# Interface mutations in a minibinder against tubulin-specific chaperone A

The target is tubulin-specific chaperone A from Cunninghamellaceae. Its site is a largely helical surface of mixed hydrophobic and polar side chains, which a 67-residue minibinder meets with two helices.

Target sequence: MAPNTKQQIAQMHEQLVHIAQKCSQTAHSNYSADDIRQLQNKLSHIDEKYQEKVLHAQQNSNVDPYEVPGEAQIANELSIVHDAITSMLQNVD

Starting binder: SSLRETIEILRDLFNRRIRLLERLIRALEGSASPAVIRRLRRLLAKLKREMERSIRRIIRRHRRRRR

A model of the two together, with the target as the first chain:
């Protein structure tokens, strides 16, 4: 993994940790549909950046991004945050 | 929020990811290996199934609260 790519993975990880913390904080409050929409927008932004990175890596190397450890980690974290937001939606009163 | 609003938000959550993945598959079909394309298509199918399951759970929760 190139050093620049390693930094990009670390940045996306930090952003996803921040979103996960926001999910937890929001879940312990009296949250609204607007709170969920804000979390969706944050997740979608990172998801878009990740997909563009995957596209760029595939065009340059033909490596399966889901078998590259750092990229696979980000994909898994995106799914975890997605599932958290989905669960919050299922519990909105 | 209403049941309809909750379902709309959930569909939007899933569809944003689905559209990104569809775009990725289209961009890679000419260049990536068949194995990569098959994996991406399996992920896409999984997201669609998860969306449907999540909608059903929201409807069931709504029905339980009415009882």
């Amino acid at each position: 993994m190139a050093p620049n790519t390693k930094q990009q993975i670390a940045q996306m990880h930090e952003q996803l940790v921040h979103i996960a913390q926001k999910c937890s904080q929001t879940a312990h409050s009296n949250y609204s549909a607007d709170d969920i929409r804000q979390l969706q927008n944050k997740l979608s932004h990172i998801d878009e950046k990740y997909q563009e990175k995957v596209l760029h890596a595939q065009q340059n190397s033909n490596v399966d991004p889901y078998e590259v450890p750092g990229e696979a980690q980000i994909a898994n974290e995106l799914s975890i945050v997605h599932d958290a937001i989905t669960s919050m939606l299922q519990n909105v009163d | 929020s209403s049941l309809r609003e909750t379902i709309e938000i959930l569909r939007d959550l899933f569809n944003r990811r689905i559209r990104l993945l569809e775009r990725l598959i289209r961009a890679l079909e000419g260049s990536a290996s068949p194995a990569v394309i098959r994996r991406l298509r399996r992920l896409l199918a999984k997201l669609k199934r998860e969306m449907e399951r999540s909608i059903r759970r929201i409807i069931r929760r709504h029905r339980r609260r009415r009882r």

All structures and binding outcomes here are computed predictions, not measurements. Each variant is compared with its parent, the best design so far.

## E5Q, T6V and L24Q

The predicted outcome of E5Q, T6V and L24Q is a gain in binding, and this variant becomes the parent. Binder Q5 trades a salt bridge with target R37 for a hydrogen bond to D34, while binder V6 extends its packing from target L89 to V92. Binder Q24 leaves target V54 and L55 to hydrogen-bond with Q58. No single mutation can be credited.

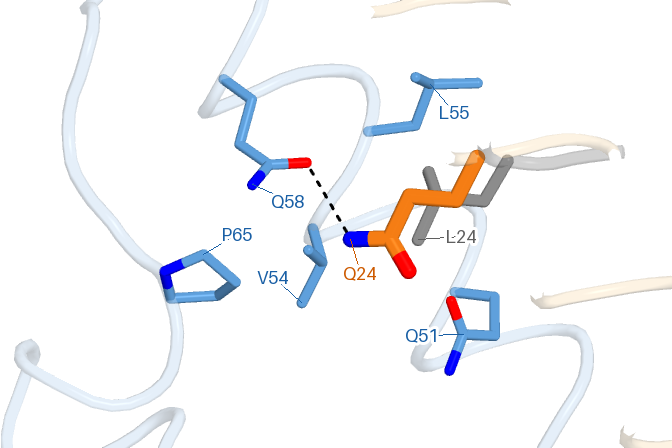
L24Q near target V54, L55 and Q58, with the old side chain gray, the new orange and target residues blue. These views use one predicted model apiece and draw its polar contacts as dashes; only those that persist from model to model count as bonds in the text.

## V6L, I9A and A32H

Engineered into the parent, V6L, I9A and A32H roughly preserve predicted binding and are not kept. Binder A9 loses target A33, R37 and Q40, and binder L6 loses target L89. A hydrogen bond from binder loop residue H32 to the target S61 backbone may compensate.

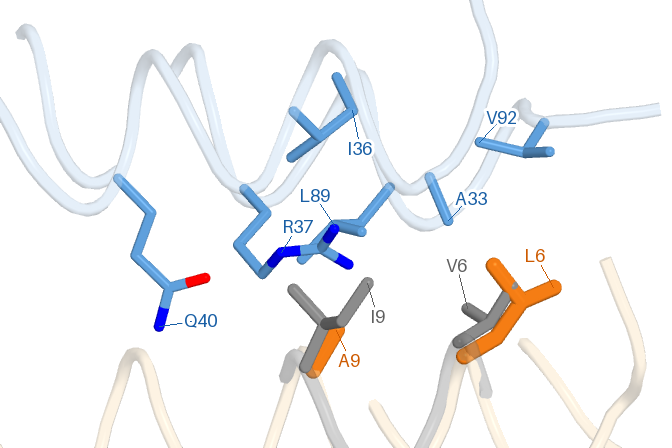
I9A and V6L near target A33, R37, L89 and V92.

## S1W, I9W and R61K

S1W, I9W and R61K make for a worse predicted binder. Both tryptophans reach target I36, but binder K61 lacks arginine's salt bridge to target D93 and hydrogen bond to the V92 backbone. The added bulk apparently does not repay these losses.

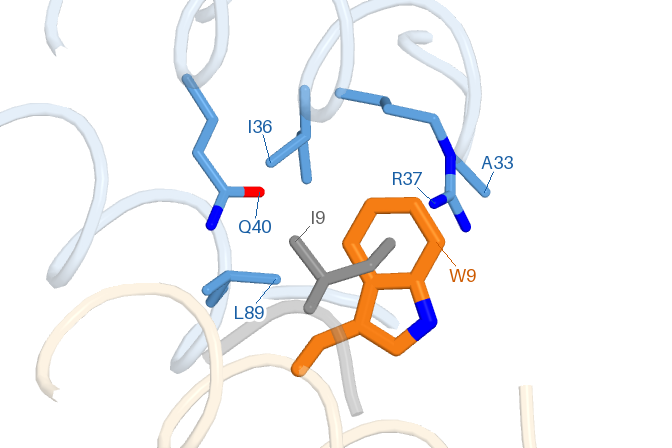
I9W near target A33, I36, R37 and L89.

## L20F, R57M and R61I

Variant L20F/R57M/R61I is predicted to be strongly affinity-lowering. It cannot be placed reliably on the target, so its contacts are unknown, although isoleucine could not reproduce the polar bonds of binder R61.

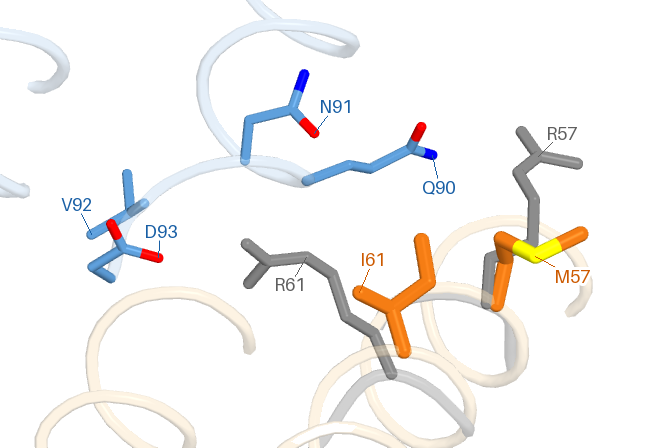
R61I and R57M overlaid on the parent's pose, near target Q90 to D93.

## V6M, F14L and L47S

Against the parent, V6M/F14L/L47S likely loses heavily on predicted binding. No dependable binding geometry emerges. The mutations may disturb the packing of binder V6 against target L89 and V92, or binder F14 against target H82 and T86. Binder L47 has no lasting target contact but could support the fold.

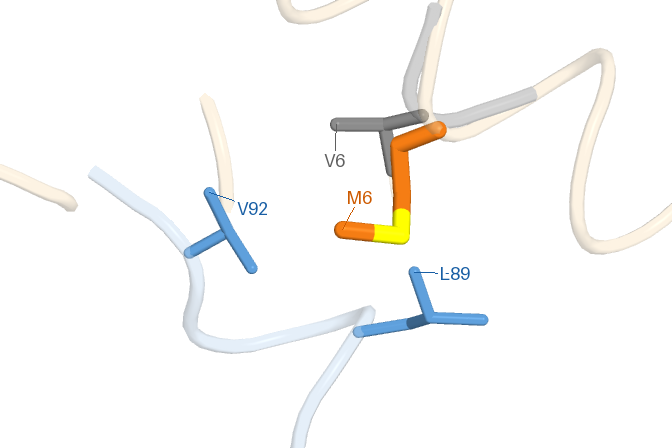
V6M overlaid on the parent's pose, near target L89 and V92.

## L20F, A27I and V36T

The computed verdict on L20F, A27I and V36T is beneficial, and all three are carried forward. Binder F20 shifts from target D47 and E48 to Y50, V54 and L55, plausibly better partners for an aromatic ring. Binder I27 extends beyond target L55 to Q58 and Q59, while binder T36 only grazes target D64. Their separate contributions are unresolved.

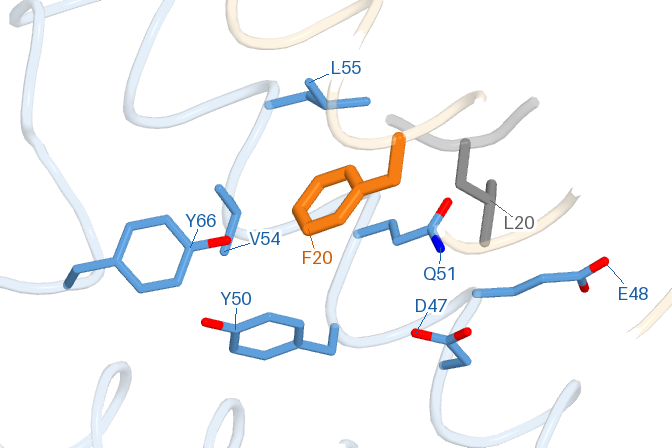
L20F near target D47, E48, Y50, V54 and L55.

## Q5E, L28V and R61M

The predicted outcome of Q5E, L28V and R61M is a large loss of binding. Without a trustworthy complex, explanations are tentative. Binder E5 might repel target D34, binder V28 might fall short of target Q58 and N62, and methionine cannot replace arginine's hydrogen bonds.

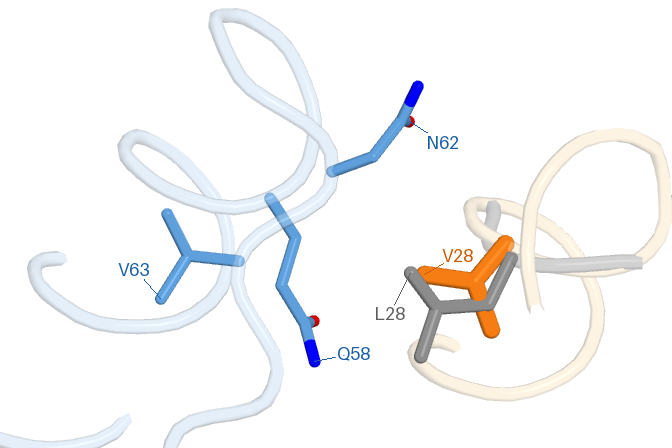
L28V overlaid on the parent's pose, near target Q58 and N62.

## L13N

Introduced alone, L13N loosens predicted binding. Binder L13, in helix 1, rests against target H82, I85 and T86, whereas asparagine turns to hydrogen-bond with target Q40. That bond seems a poor exchange for the lost packing.

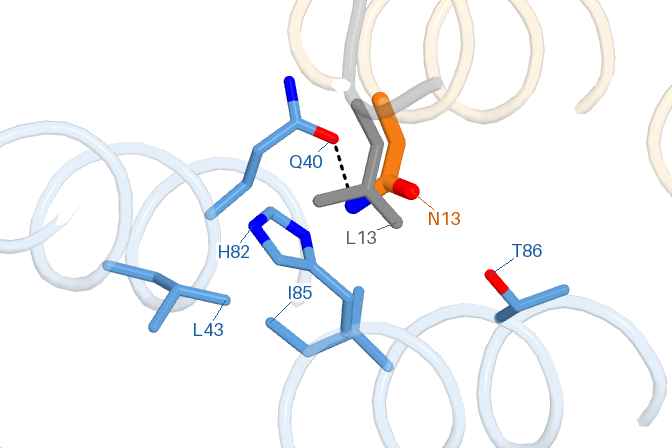
L13N near target Q40, H82, I85 and T86.

## S1L, L21Y and I58L

S1L, L21Y and I58L make for a much worse predicted binder. Binder L1 touches target A33 without serine's hydrogen bond, and binder Q5 loses target A33 and D34. Contacts at binder positions 21 and 58 hardly change, leaving the size of the loss unexplained.

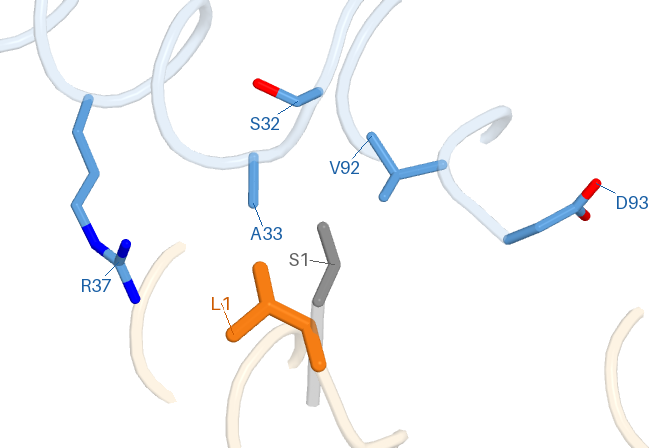
S1L near target S32, A33 and D93.

## F20L, I27G and I58Y

Variant F20L/I27G/I58Y is predicted to be affinity-preserving, and the parent stays. Binder L20 returns to target D47 and E48, and binder G27 nearly loses target L55. Binder Y58 adds a hydrogen bond to the target V92 backbone, which may offset the reduced packing.

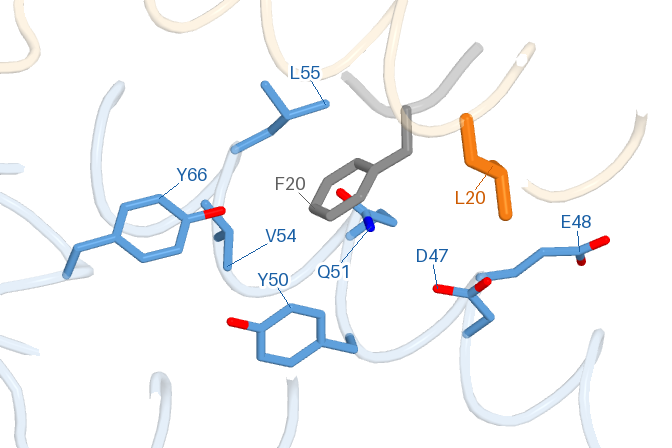
F20L near target D47, E48, Q51 and V54.

## R67A

Against the parent, R67A likely ties on predicted binding and is not adopted. Neither side chain at the binder's C-terminus holds a steady contact with the target, consistent with a tolerant position.

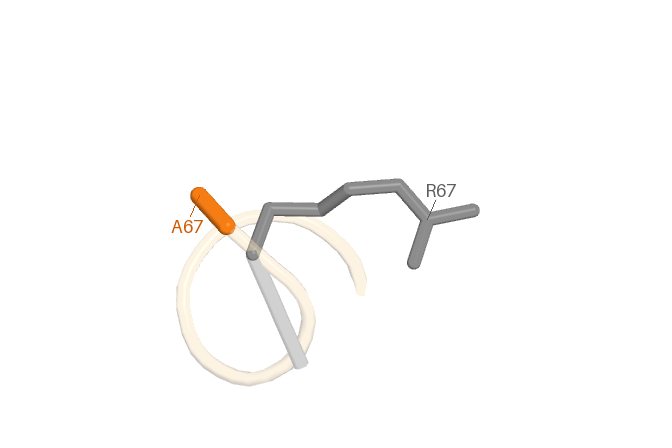
R67A, with no target residue close enough to draw.

## L13H

The computed verdict on L13H is inconsequential, so leucine stays. Binder H13 retains packing against target H82 and I85 and hydrogen-bonds to H82, while binder R17 loses its own bond to that residue. Comparison with asparagine suggests that polarity is tolerated here if the side chain still covers this patch.

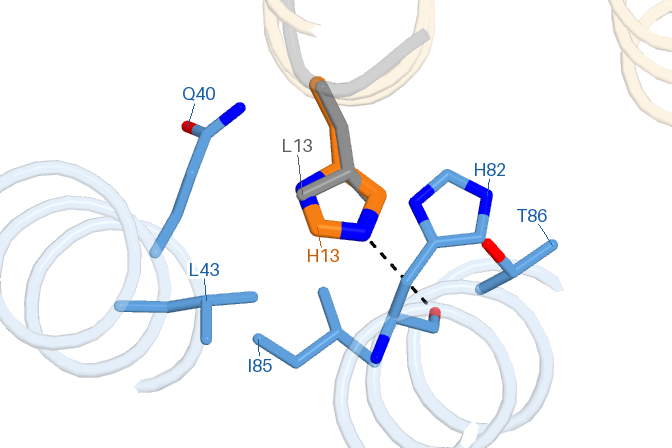
L13H near target Q40, H82 and I85.

## R39L

The predicted outcome of R39L is a large loss of binding. Binder R39, in helix 2, forms a salt bridge with target D64 and lies against Y66, whereas leucine holds neither. Arginine's charge and reach therefore appear important for securing this part of the target.

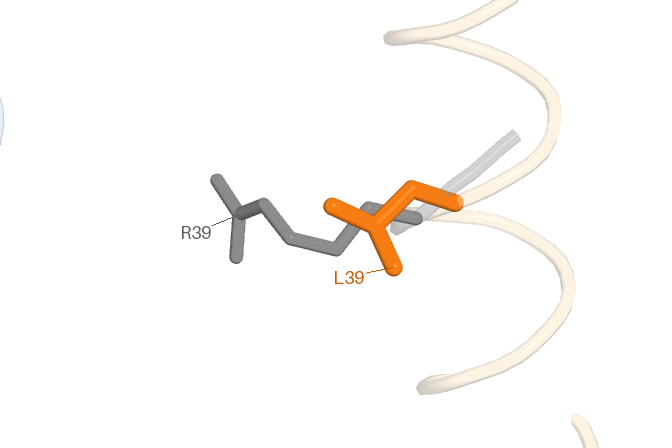
R39L, with the parent overlaid on the variant's pose and no target residue close enough to draw.

## R57V

Engineered into the parent, R57V tightens predicted binding and is carried forward. Arginine only brushes target Q90, whereas valine packs against it. Nearby, binder I58 gains target L89, and binder R61 gains a salt bridge with target D93 while losing a bond to the Q90 backbone. A compact side chain may let helix 2 settle more favorably.

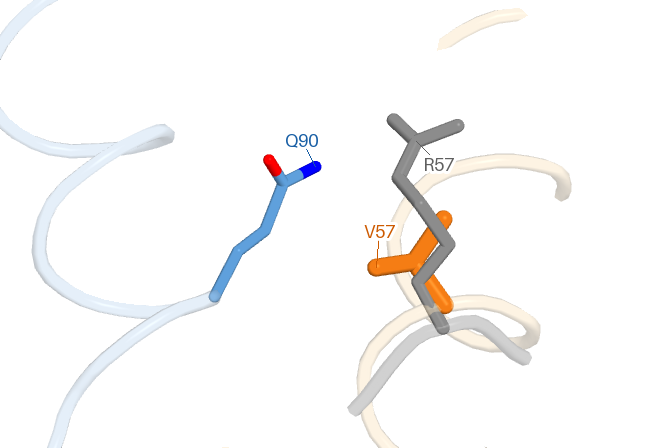
R57V beside target Q90.

## L28T, T36M and R65F

L28T, T36M and R65F make for a far worse predicted binder. Binder T28 loses target N62 and binder F65 loses target D93, although binder M36 packs against target D64. Binder E50 also approaches target D83, possibly adding repulsion.

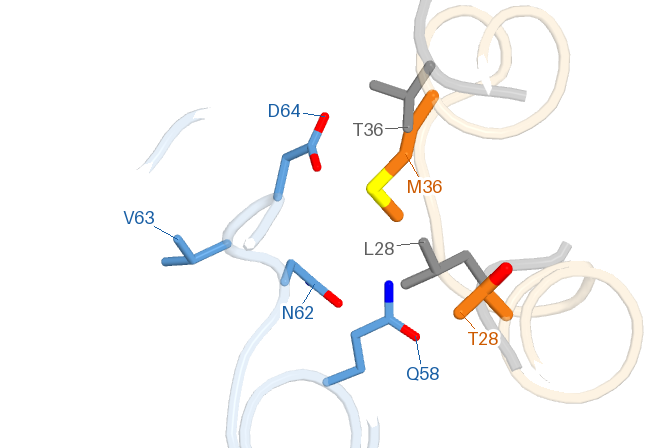
L28T and T36M near target Q58, N62 and D64.

## E8Q, F20P and L28Y

Variant E8Q/F20P/L28Y is predicted to be sharply affinity-lowering. Binder Q8 loses the salt bridge to target R37, binder P20 retains only target Q51, and binder Y28 bonds to the target Q58 backbone but leaves N62. Proline may also distort helix 1.

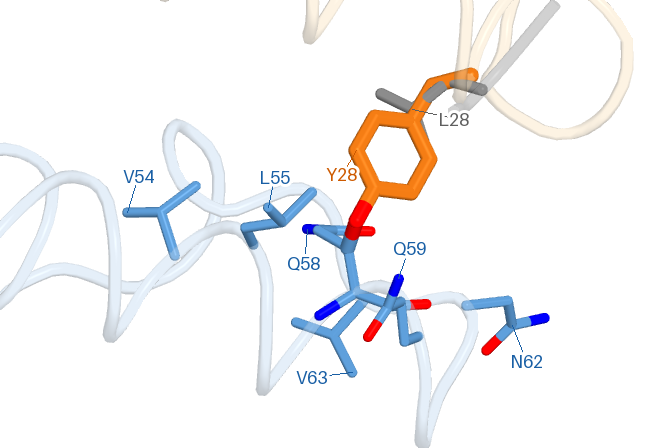
L28Y near target L55, Q58 and N62.

## E8M, I9L and R17F

Against the parent, E8M/I9L/R17F likely loses by a wide margin on predicted binding. Its placement is uncertain. The nonpolar replacements cannot supply the salt bridge from binder E8 to target R37 or the hydrogen bond from binder R17 to target H82, which may contribute.

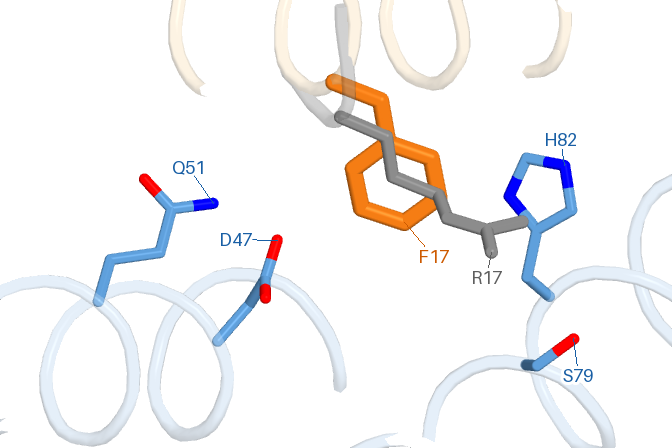
R17F overlaid on the parent's pose, near target D47, S79 and H82.

## R16Y

The computed verdict on R16Y is detrimental. Binder R16 touches target S44 and forms a salt bridge with E48, whereas tyrosine lies against target D47, E48 and Q51. This acidic patch seems to prefer a positive charge to an aromatic ring.

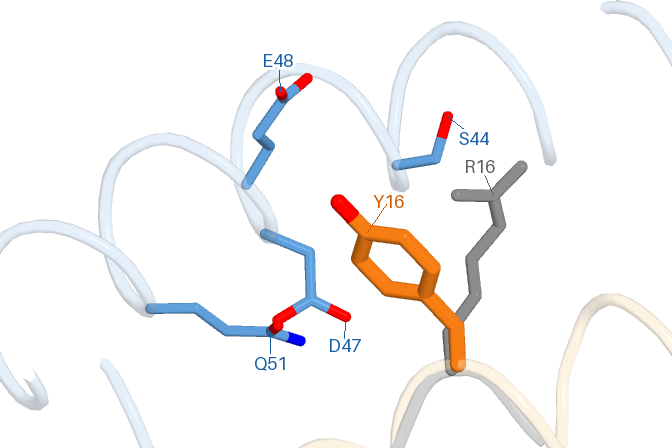
R16Y near target S44, D47, E48 and Q51.

## What the predictions favor

The best design is the R57V variant, which also carries E5Q, T6V, L20F, L24Q, A27I and V36T. It is predicted to bind far better than the starting design.

Final binder: SSLRQVIEILRDLFNRRIRFLERQIRILEGSASPATIRRLRRLLAKLKREMERSIRVIIRRHRRRRR

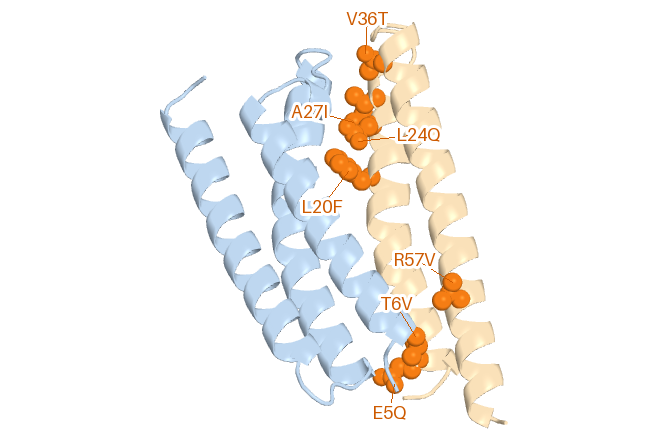
The final complex, with the target pale blue, the binder pale orange and side chains that differ from the start as orange spheres.

Along helix 1, the predictions favor nonpolar side chains at binder positions 6, 9 and 10 around target L89, and at binder positions 13 and 14 around target H82. Binder position 13 accepts leucine or histidine. Binder F20, Q24 and I27 cover the target stretch from Y50 to Q59, although each arrives with other mutations, and F20 and I27 are replaceable when I58Y is present.

Charge pairing complements this packing. Single mutations support arginine at binder positions 16 and 39, facing target E48 and D64, and a compact valine at binder position 57, against target Q90. Binder L28 and R61 also seem worth keeping, since every variant replacing either fares worse, though neither is mutated alone.

The predictions disfavor asparagine at binder position 13 and uncharged replacements for binder R16 or R39. Less directly, they argue against proline within helix 1 and against removing the polar contacts of binder E8 and R17.